Target, a bacterial anti-anti-sigma factor: MNKITVARVSGYDAAITRAANADVHVIGAEGELDERAVTALGDEIVGLACAGKQNIVLDLSAVFHLDYRAVRLLAARAAFLRQGGGDLKLCGLSNYLKAIVRASGLWDRFDIHEDVESAASAFAFDRLLE

Starting design, an 80-residue minibinder: MKYNIVIPNLSEEDALEIVALLNENAELVEIDETDTSTIYSFKMPVKVDGKDAELYIQVQIYEEDGERKGKLYAQITPLQ

Folding the sequences together gives this model.
Amino acid sequence: MNKITVARVSGYDAAITRAANADVHVIGAEGELDERAVTALGDEIVGLACAGKQNIVLDLSAVFHLDYRAVRLLAARAAFLRQGGGDLKLCGLSNYLKAIVRASGLWDRFDIHEDVESAASAFAFDRLLE
Amino acid sequence: MKYNIVIPNLSEEDALEIVALLNENAELVEIDETDTSTIYSFKMPVKVDGKDAELYIQVQIYEEDGERKGKLYAQITPLQ
Repeated sequence: MNKITVARVSGYDAAITRAANADVHVIGAEGELDERAVTALGDEIVGLACAGKQNIVLDLSAVFHLDYRAVRLLAARAAFLRQGGGDLKLCGLSNYLKAIVRASGLWDRFDIHEDVESAASAFAFDRLLE
Repeated sequence: MKYNIVIPNLSEEDALEIVALLNENAELVEIDETDTSTIYSFKMPVKVDGKDAELYIQVQIYEEDGERKGKLYAQITPLQ
């Protein structure tokens, strides 16, 4: 019998249906993300992964600037989650932030969605296709 | 079965020593470098209870408030 597990981080719920449970954690960021902020954010992300929360959505909808030199640090942490069987999915990027990620040359290292719901739903589809 | 290793506070010297050890014993997968930080990613095959698994390690050496430090995160994940 399958269970639906709902996990809530930063006020979002995700419903996932499959033979086994999977939690989706949502982390929100806001303001300006320089290298120090991205380092701290990356620590939080991989800390969740090491606590068993491998499927993470990073909501950037309240972020108005991201230092393009720091994007590589996020890419490294996305790889950490991916290598552990999950992913770091990004969402809520303004057109300005999308331009920054493209300018860094690292767009293809991320799975980018429009909003939290789309990103969270993508985890369910990833499991069905595996 | 997954296992996790977290070392949140390393001196730069200890972090570099760990990187040197990993360079001798593991596969360097990626180096992600900025002006103030470097993340080294390694992987190594291991056995857990006789089954194949992969150890994936990230060592970060970074500058914070004029001080150079390190940290390490790792997971062991089954390969099936």

The site is mostly helical. On the target it takes in a stretch from Glu35 to Cys50, the loop residue Gln54, a stretch from Arg69 to Gly84, and Arg109. The binder meets it with beta strands and neighbouring loops. The structures here are models, and every effect on binding is predicted rather than measured. Each variant carries one mutation in the binder and is compared with the reference, the best design up to that point.

Mutating tyrosine 73 to phenylalanine, in strand 5, decreases predicted affinity. Both rings rest against the target's Val46, Arg77 and Phe80, but only tyrosine has a hydroxyl to hydrogen-bond with the target's Asp43. The binder's Ser37 also loses contact with the target's Leu73. The missing hydroxyl is the likeliest cause, so Tyr73 stays.

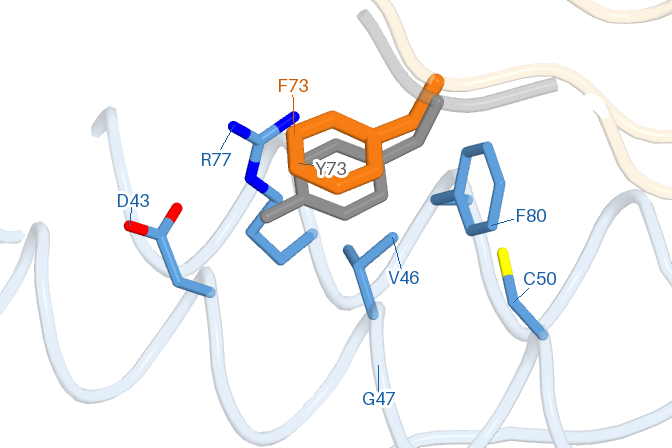
Tyrosine 73 to phenylalanine near the target's Asp43, Val46, Arg77 and Phe80, with the old side chain gray, the new one orange and target residues blue. The close-ups each come from a single predicted structure, whose polar contacts are dashed; the description keeps to bonds found in a majority of the models.

The variant with isoleucine 39 changed to aspartate is predicted to bind much more weakly. From strand 3, the isoleucine covers the target's Leu73 and Ala76, whereas the aspartate variant cannot be placed reliably on the target. Pressing a carboxylate against this nonpolar patch would probably strip it of water without offering it a partner.

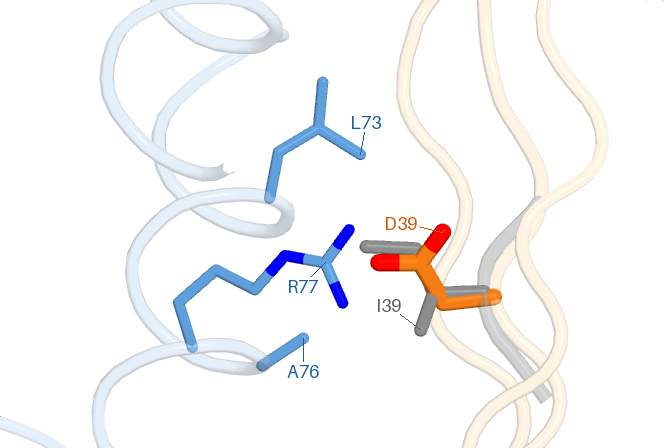
Isoleucine 39 to aspartate, overlaid on the reference pose, with the target's Leu73, Ala76 and Arg77.

With glutamine 75 to leucine, in strand 5, the modelled interaction gets stronger. Glutamine touches the target's Phe80 and hydrogen-bonds to its Gln54 and Ala49 backbone. Leucine gives up those bonds and lies against Phe80 and Gln83, while the binder's Asn4 loses its bond to the target's Cys50 backbone. Nonpolar cover for Phe80 seems worth more than these polar links. This variant becomes the reference.

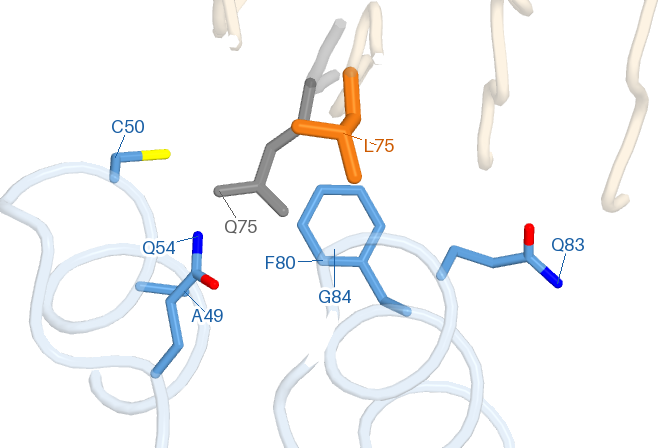
Glutamine 75 to leucine among the target's Ala49, Gln54, Phe80 and Gln83.

Tyrosine 73 to valine has a strongly negative predicted effect. Valine still touches the target's Val46 and Phe80 but no longer reaches Asp43 or Arg77. Elsewhere, the binder's Lys2 loses a hydrogen bond to the target's Gln54, and its Lys71 stops nestling against Asp43. The drop exceeds that seen with phenylalanine, suggesting that the ring's bulk matters as well as the hydroxyl.

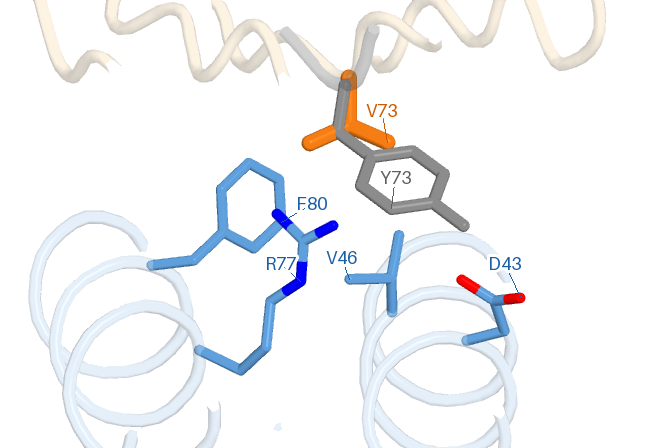
Tyrosine 73 to valine, with the target's Asp43, Val46, Arg77 and Phe80.

Changing lysine 71 to glutamine, also in strand 5, sharply decreases predicted affinity. Lysine forms a salt bridge with the target's Asp43, which glutamine replaces with hydrogen bonds to Asp43 and Arg77. Other contacts shift too: the binder's Tyr73 comes away from the target's Arg77, and Glu30 takes over from Asp32 as the binder's partner for Arg109. Neutral hydrogen bonds appear to be a poor substitute for the charge pair.

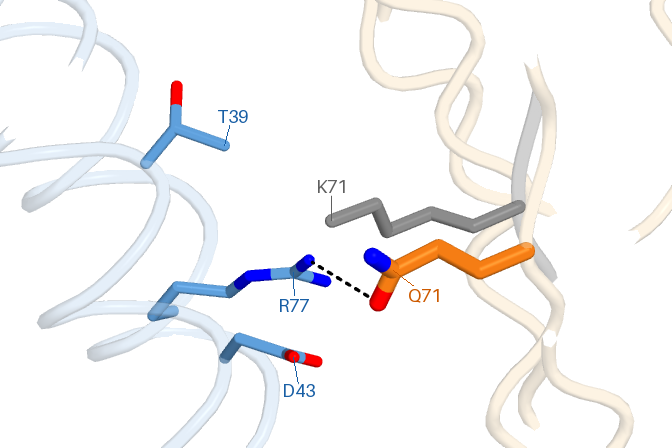
Lysine 71 to glutamine beside the target's Thr39, Asp43 and Arg77.

When tyrosine 73 goes to tryptophan, the modelled interaction gets weaker. The indole sits against the target's Asp43, Val46 and Phe80 but lacks both the hydrogen bond to Asp43 and the contact with Arg77. The binder's Leu75 also leaves the target's Gln83, although its Asn4 regains the bond to Cys50. All three replacements for Tyr73 lose the Asp43 hydrogen bond, and a larger ring apparently cannot make up for it.

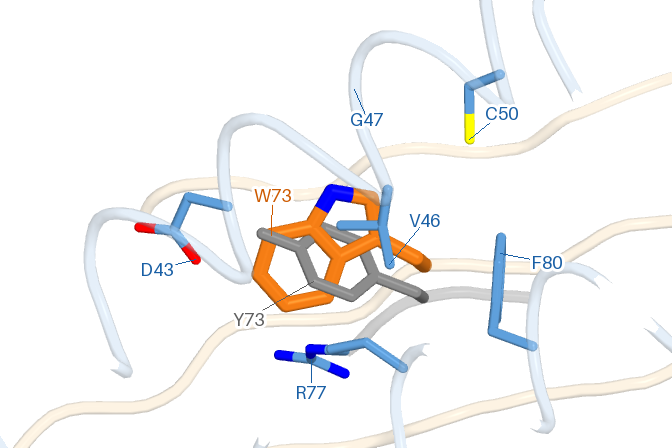
Tyrosine 73 to tryptophan, with the target's Asp43, Val46, Arg77 and Phe80.

The loop mutation threonine 34 to alanine increases predicted affinity. Threonine hydrogen-bonds to the target's Glu35 and touches both it and Leu73, while alanine keeps only the Leu73 contact. The binder's Ser37 now settles against Glu35 and forms a backbone hydrogen bond with it, so the smaller side chain may let the loop seat better. Ala34 joins Leu75 in the reference.

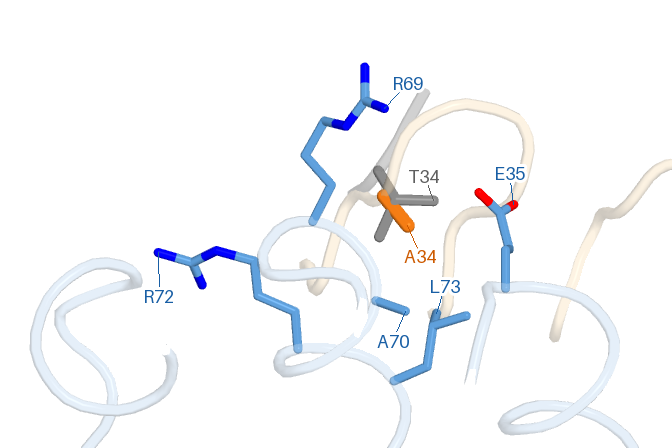
Threonine 34 to alanine near the target's Glu35, Arg69 and Leu73.

Alanine 74 to glycine leaves predicted affinity essentially unchanged. Either residue only grazes the target's Phe80, and the loss of the hydrogen bond between the binder's Lys2 and the target's Gln54 has no evident cost. Because side chains alternate along a strand, this one probably points away from the face that carries the binder's Tyr73 and Leu75. The reference keeps alanine.

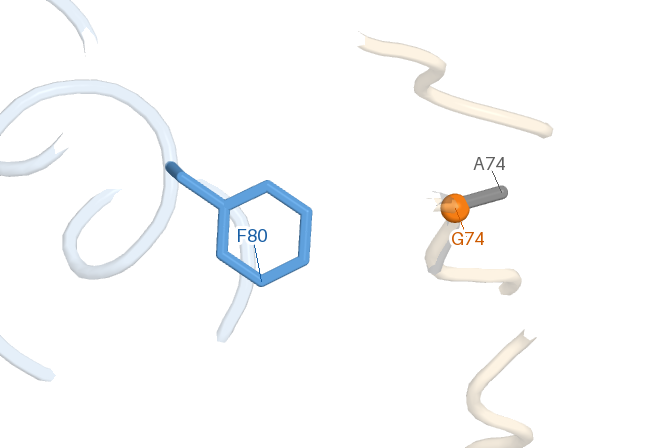
Alanine 74 to glycine, with the target's Phe80.

At the same position, alanine 74 to tryptophan makes the modelled interaction far weaker. Contact with the target's Phe80 remains marginal, so the interface contacts do not explain the result. One possibility is that the position faces the binder's core, where removing a methyl group is tolerated but an indole has no room.

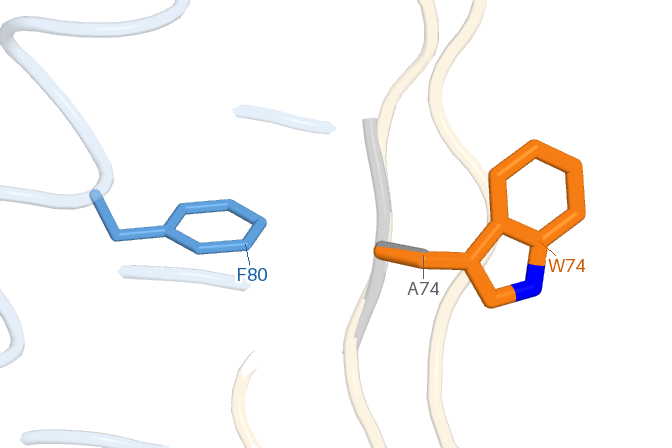
Alanine 74 to tryptophan, with the target's Phe80.

The predicted effect of threonine 36 to histidine is neutral. This loop residue keeps its backbone hydrogen bond to the target's Glu35, while its side chain trades a hydrogen bond for close contact with that glutamate. The binder's Ser37 stops leaning on Glu35, and its Asp35 comes near the like-charged target Asp67. The backbone may matter more than the side chain here, and Thr36 is retained.

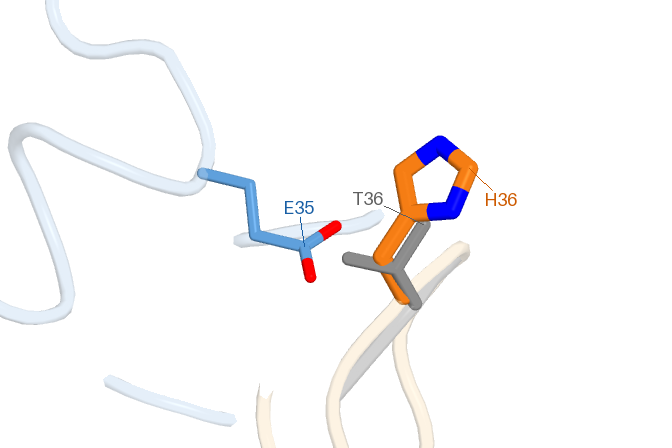
Threonine 36 to histidine next to the target's Glu35.

With asparagine 4 mutated to tyrosine, in strand 1, the binder is predicted to bind more tightly. Asparagine touches only the target's Cys50, whereas the tyrosine ring spreads over Ala49, Cys50 and Phe80. These side chains form a largely nonpolar surface, and burying more of it plausibly accounts for the gain. The reference now carries Tyr4, Ala34 and Leu75.

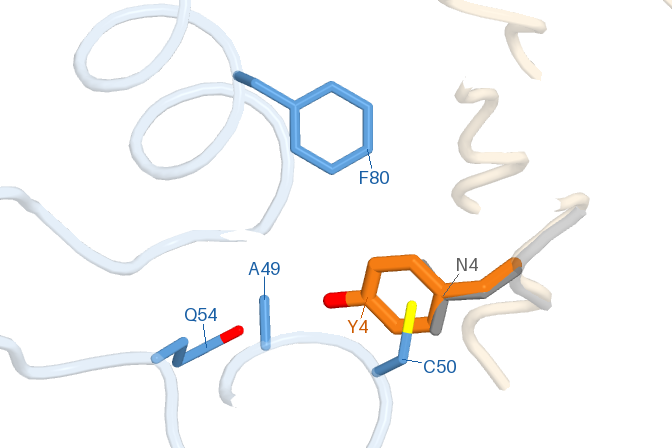
Asparagine 4 to tyrosine, with the target's Ala49, Cys50, Gln54 and Phe80.

Predicted affinity decreases steeply for leucine 75 to arginine. Arginine keeps the contacts with the target's Phe80 and Gln83, reaches Gly84 and hydrogen-bonds to Gln54, and the binder's Tyr4 gains a bond to the target's Ala49 backbone. The added contacts do not account for the loss, which may come from partly burying a charge with no acidic partner. Like the original glutamine, arginine bonds to Gln54 yet fares worse than leucine.

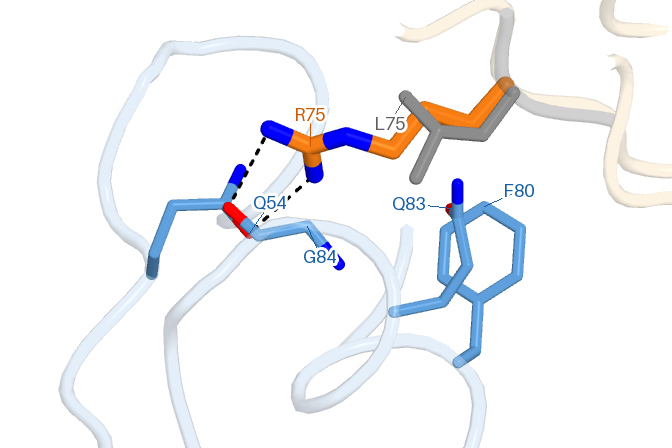
Leucine 75 to arginine among the target's Gln54, Phe80, Gln83 and Gly84.

For alanine 34 to glycine, the predicted effect is negative. Without the methyl group, the residue loses the target's Leu73 and merely brushes Arg72, and the binder's Lys71 sits less snugly on the target's Asp43. Glycine may also loosen the loop. Taken with the threonine result, this suggests that the position suits a side chain that is small but still reaches Leu73.

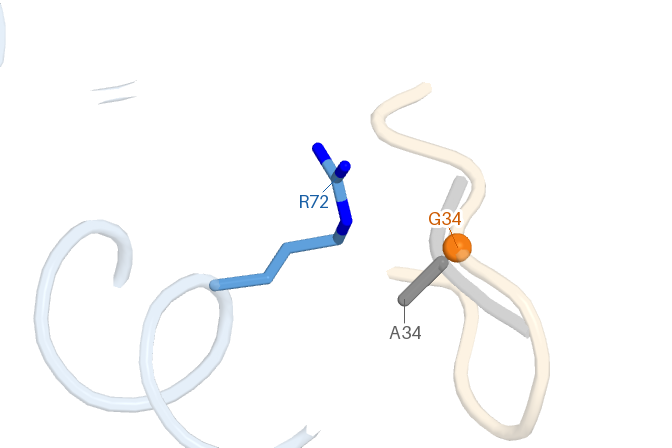
Alanine 34 to glycine near the target's Arg72, with the reference binder overlaid on the new pose.

Tyrosine 56 to phenylalanine, in strand 4, makes no clear difference to the modelled interaction. Both rings lie against the target's Phe80 and Gln83. Unlike the hydroxyl of the binder's Tyr73, this one has no hydrogen-bond partner on the target, which is probably why it can be spared. The reference keeps Tyr56.

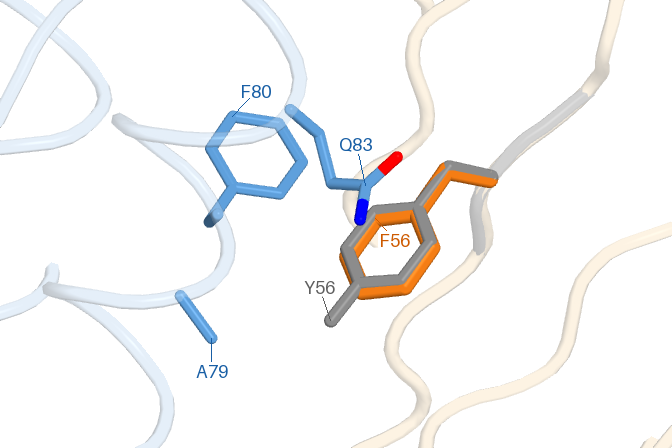
Tyrosine 56 to phenylalanine beside the target's Ala79, Phe80 and Gln83.

The variant carrying aspartate 32 to glutamate, in strand 2, is predicted to bind about as tightly as the reference. Either acid touches the target's Arg72 and Ala76 and forms salt bridges with Arg72 and Arg109. Those long, flexible arginines can presumably adjust to the extra methylene.

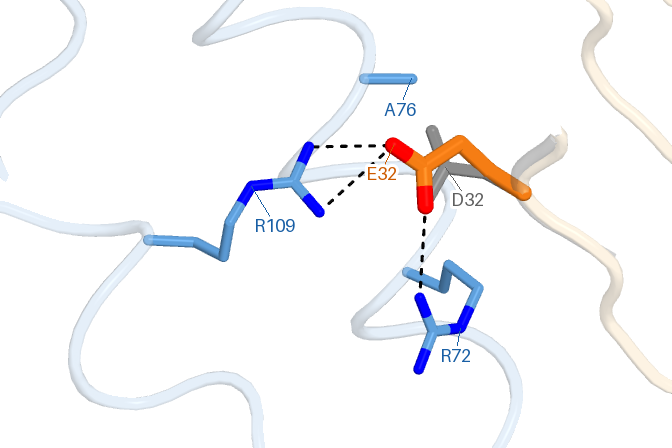
Aspartate 32 to glutamate, with the target's Arg72, Ala76 and Arg109.

Predicted affinity also holds steady with aspartate 32 to tryptophan. This residue's salt bridges disappear, and the indole instead lies across the target's Arg72, Ala75, Ala76 and Arg109. Meanwhile the binder's Glu30 pairs with Arg109, and its Glu33 makes a backbone hydrogen bond to Arg72. The broader contact and neighbouring bonds seem to offset the lost charge. Asp32 remains in the reference.

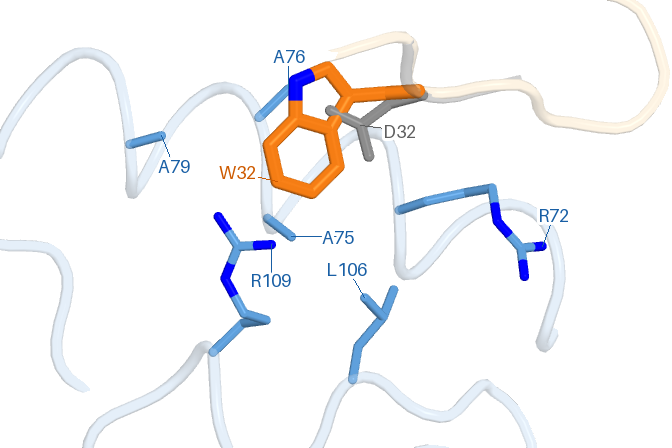
Aspartate 32 to tryptophan, with the target's Arg72, Ala75, Ala76 and Arg109.

Mutating glutamine 58 to lysine, in strand 4, has a large negative predicted effect. Glutamine hydrogen-bonds to the target's Arg77 and Ala76 backbone while resting on Phe80. The lysine variant yields no trustworthy model of the complex. An amide can both donate and accept hydrogen bonds, whereas lysine only donates and would bring a positive charge next to Arg77, a likely source of repulsion.

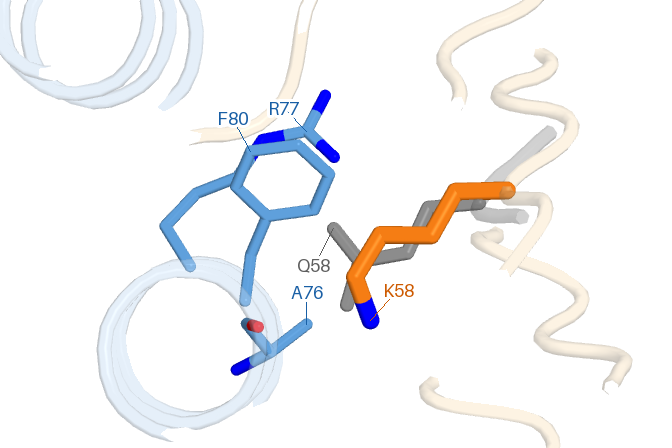
Glutamine 58 to lysine, overlaid on the reference pose, with the target's Ala76, Arg77 and Phe80.

With lysine 2 to isoleucine, near the N terminus, the modelled interaction is much the same. Isoleucine still touches the target's Gly84 but drops lysine's hydrogen bonds to Gln54 and the Gly84 backbone. The binder's Tyr4 bonds to Gln54 instead, which may compensate, or these peripheral bonds may simply contribute little. Lys2 stays.

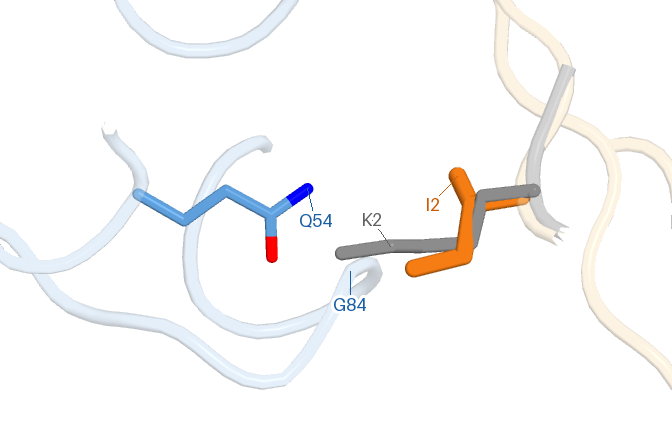
Lysine 2 to isoleucine near the target's Gln54 and Gly84, with the reference binder overlaid on the new pose.

Valine 6 to isoleucine, in strand 1, produces no appreciable change in predicted affinity. The extra carbon turns a glancing contact with the target's Cys50 into a closer one, but the added burial is apparently too small to matter. The mutation is not carried forward.

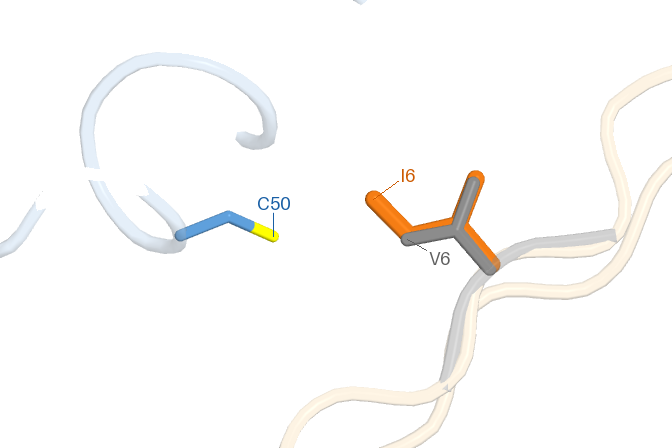
Valine 6 to isoleucine beside the target's Cys50.

The best design overall combines glutamine 75 to leucine, threonine 34 to alanine and asparagine 4 to tyrosine. It is predicted to bind much more tightly than the starting design, and its interface is modelled with confidence.

Final design: MKYYIVIPNLSEEDALEIVALLNENAELVEIDEADTSTIYSFKMPVKVDGKDAELYIQVQIYEEDGERKGKLYALITPLQ

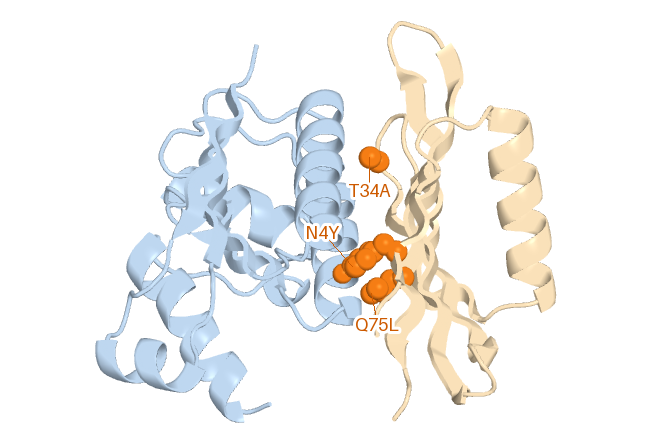
The final complex, with the target pale blue, the binder pale orange and the side chains that differ from the start as orange spheres.

Against this target, the predictions favor nonpolar cover around Phe80, supported by a few well-matched polar groups. On the binder, that means leucine at 75, an aromatic ring at 56, and tyrosine at 4 extending over the target's Ala49 and Cys50. The patch at the target's Leu73 and Ala76 suits the binder's Ile39 and a small alanine at 34. The target's Asp43 is best served by a positive charge from Lys71 and a hydroxyl from Tyr73, whose ring also fills the space beside the target's Val46, Arg77 and Phe80. The binder's Gln58 supplies a neutral amide suited to the target's Arg77 and Ala76 backbone.

Binder positions 2, 6, 32 and 36 accept the replacements tried without a predicted gain. The models argue against an acid at 39, a positive charge at 58 or 75, a bulky residue at 74, glycine at 34, and giving up either Lys71 or Tyr73. Extra hydrogen bonds alone are a poor guide, since the favored mutations at 34 and 75 both remove them from the mutated side chain while keeping nonpolar contact.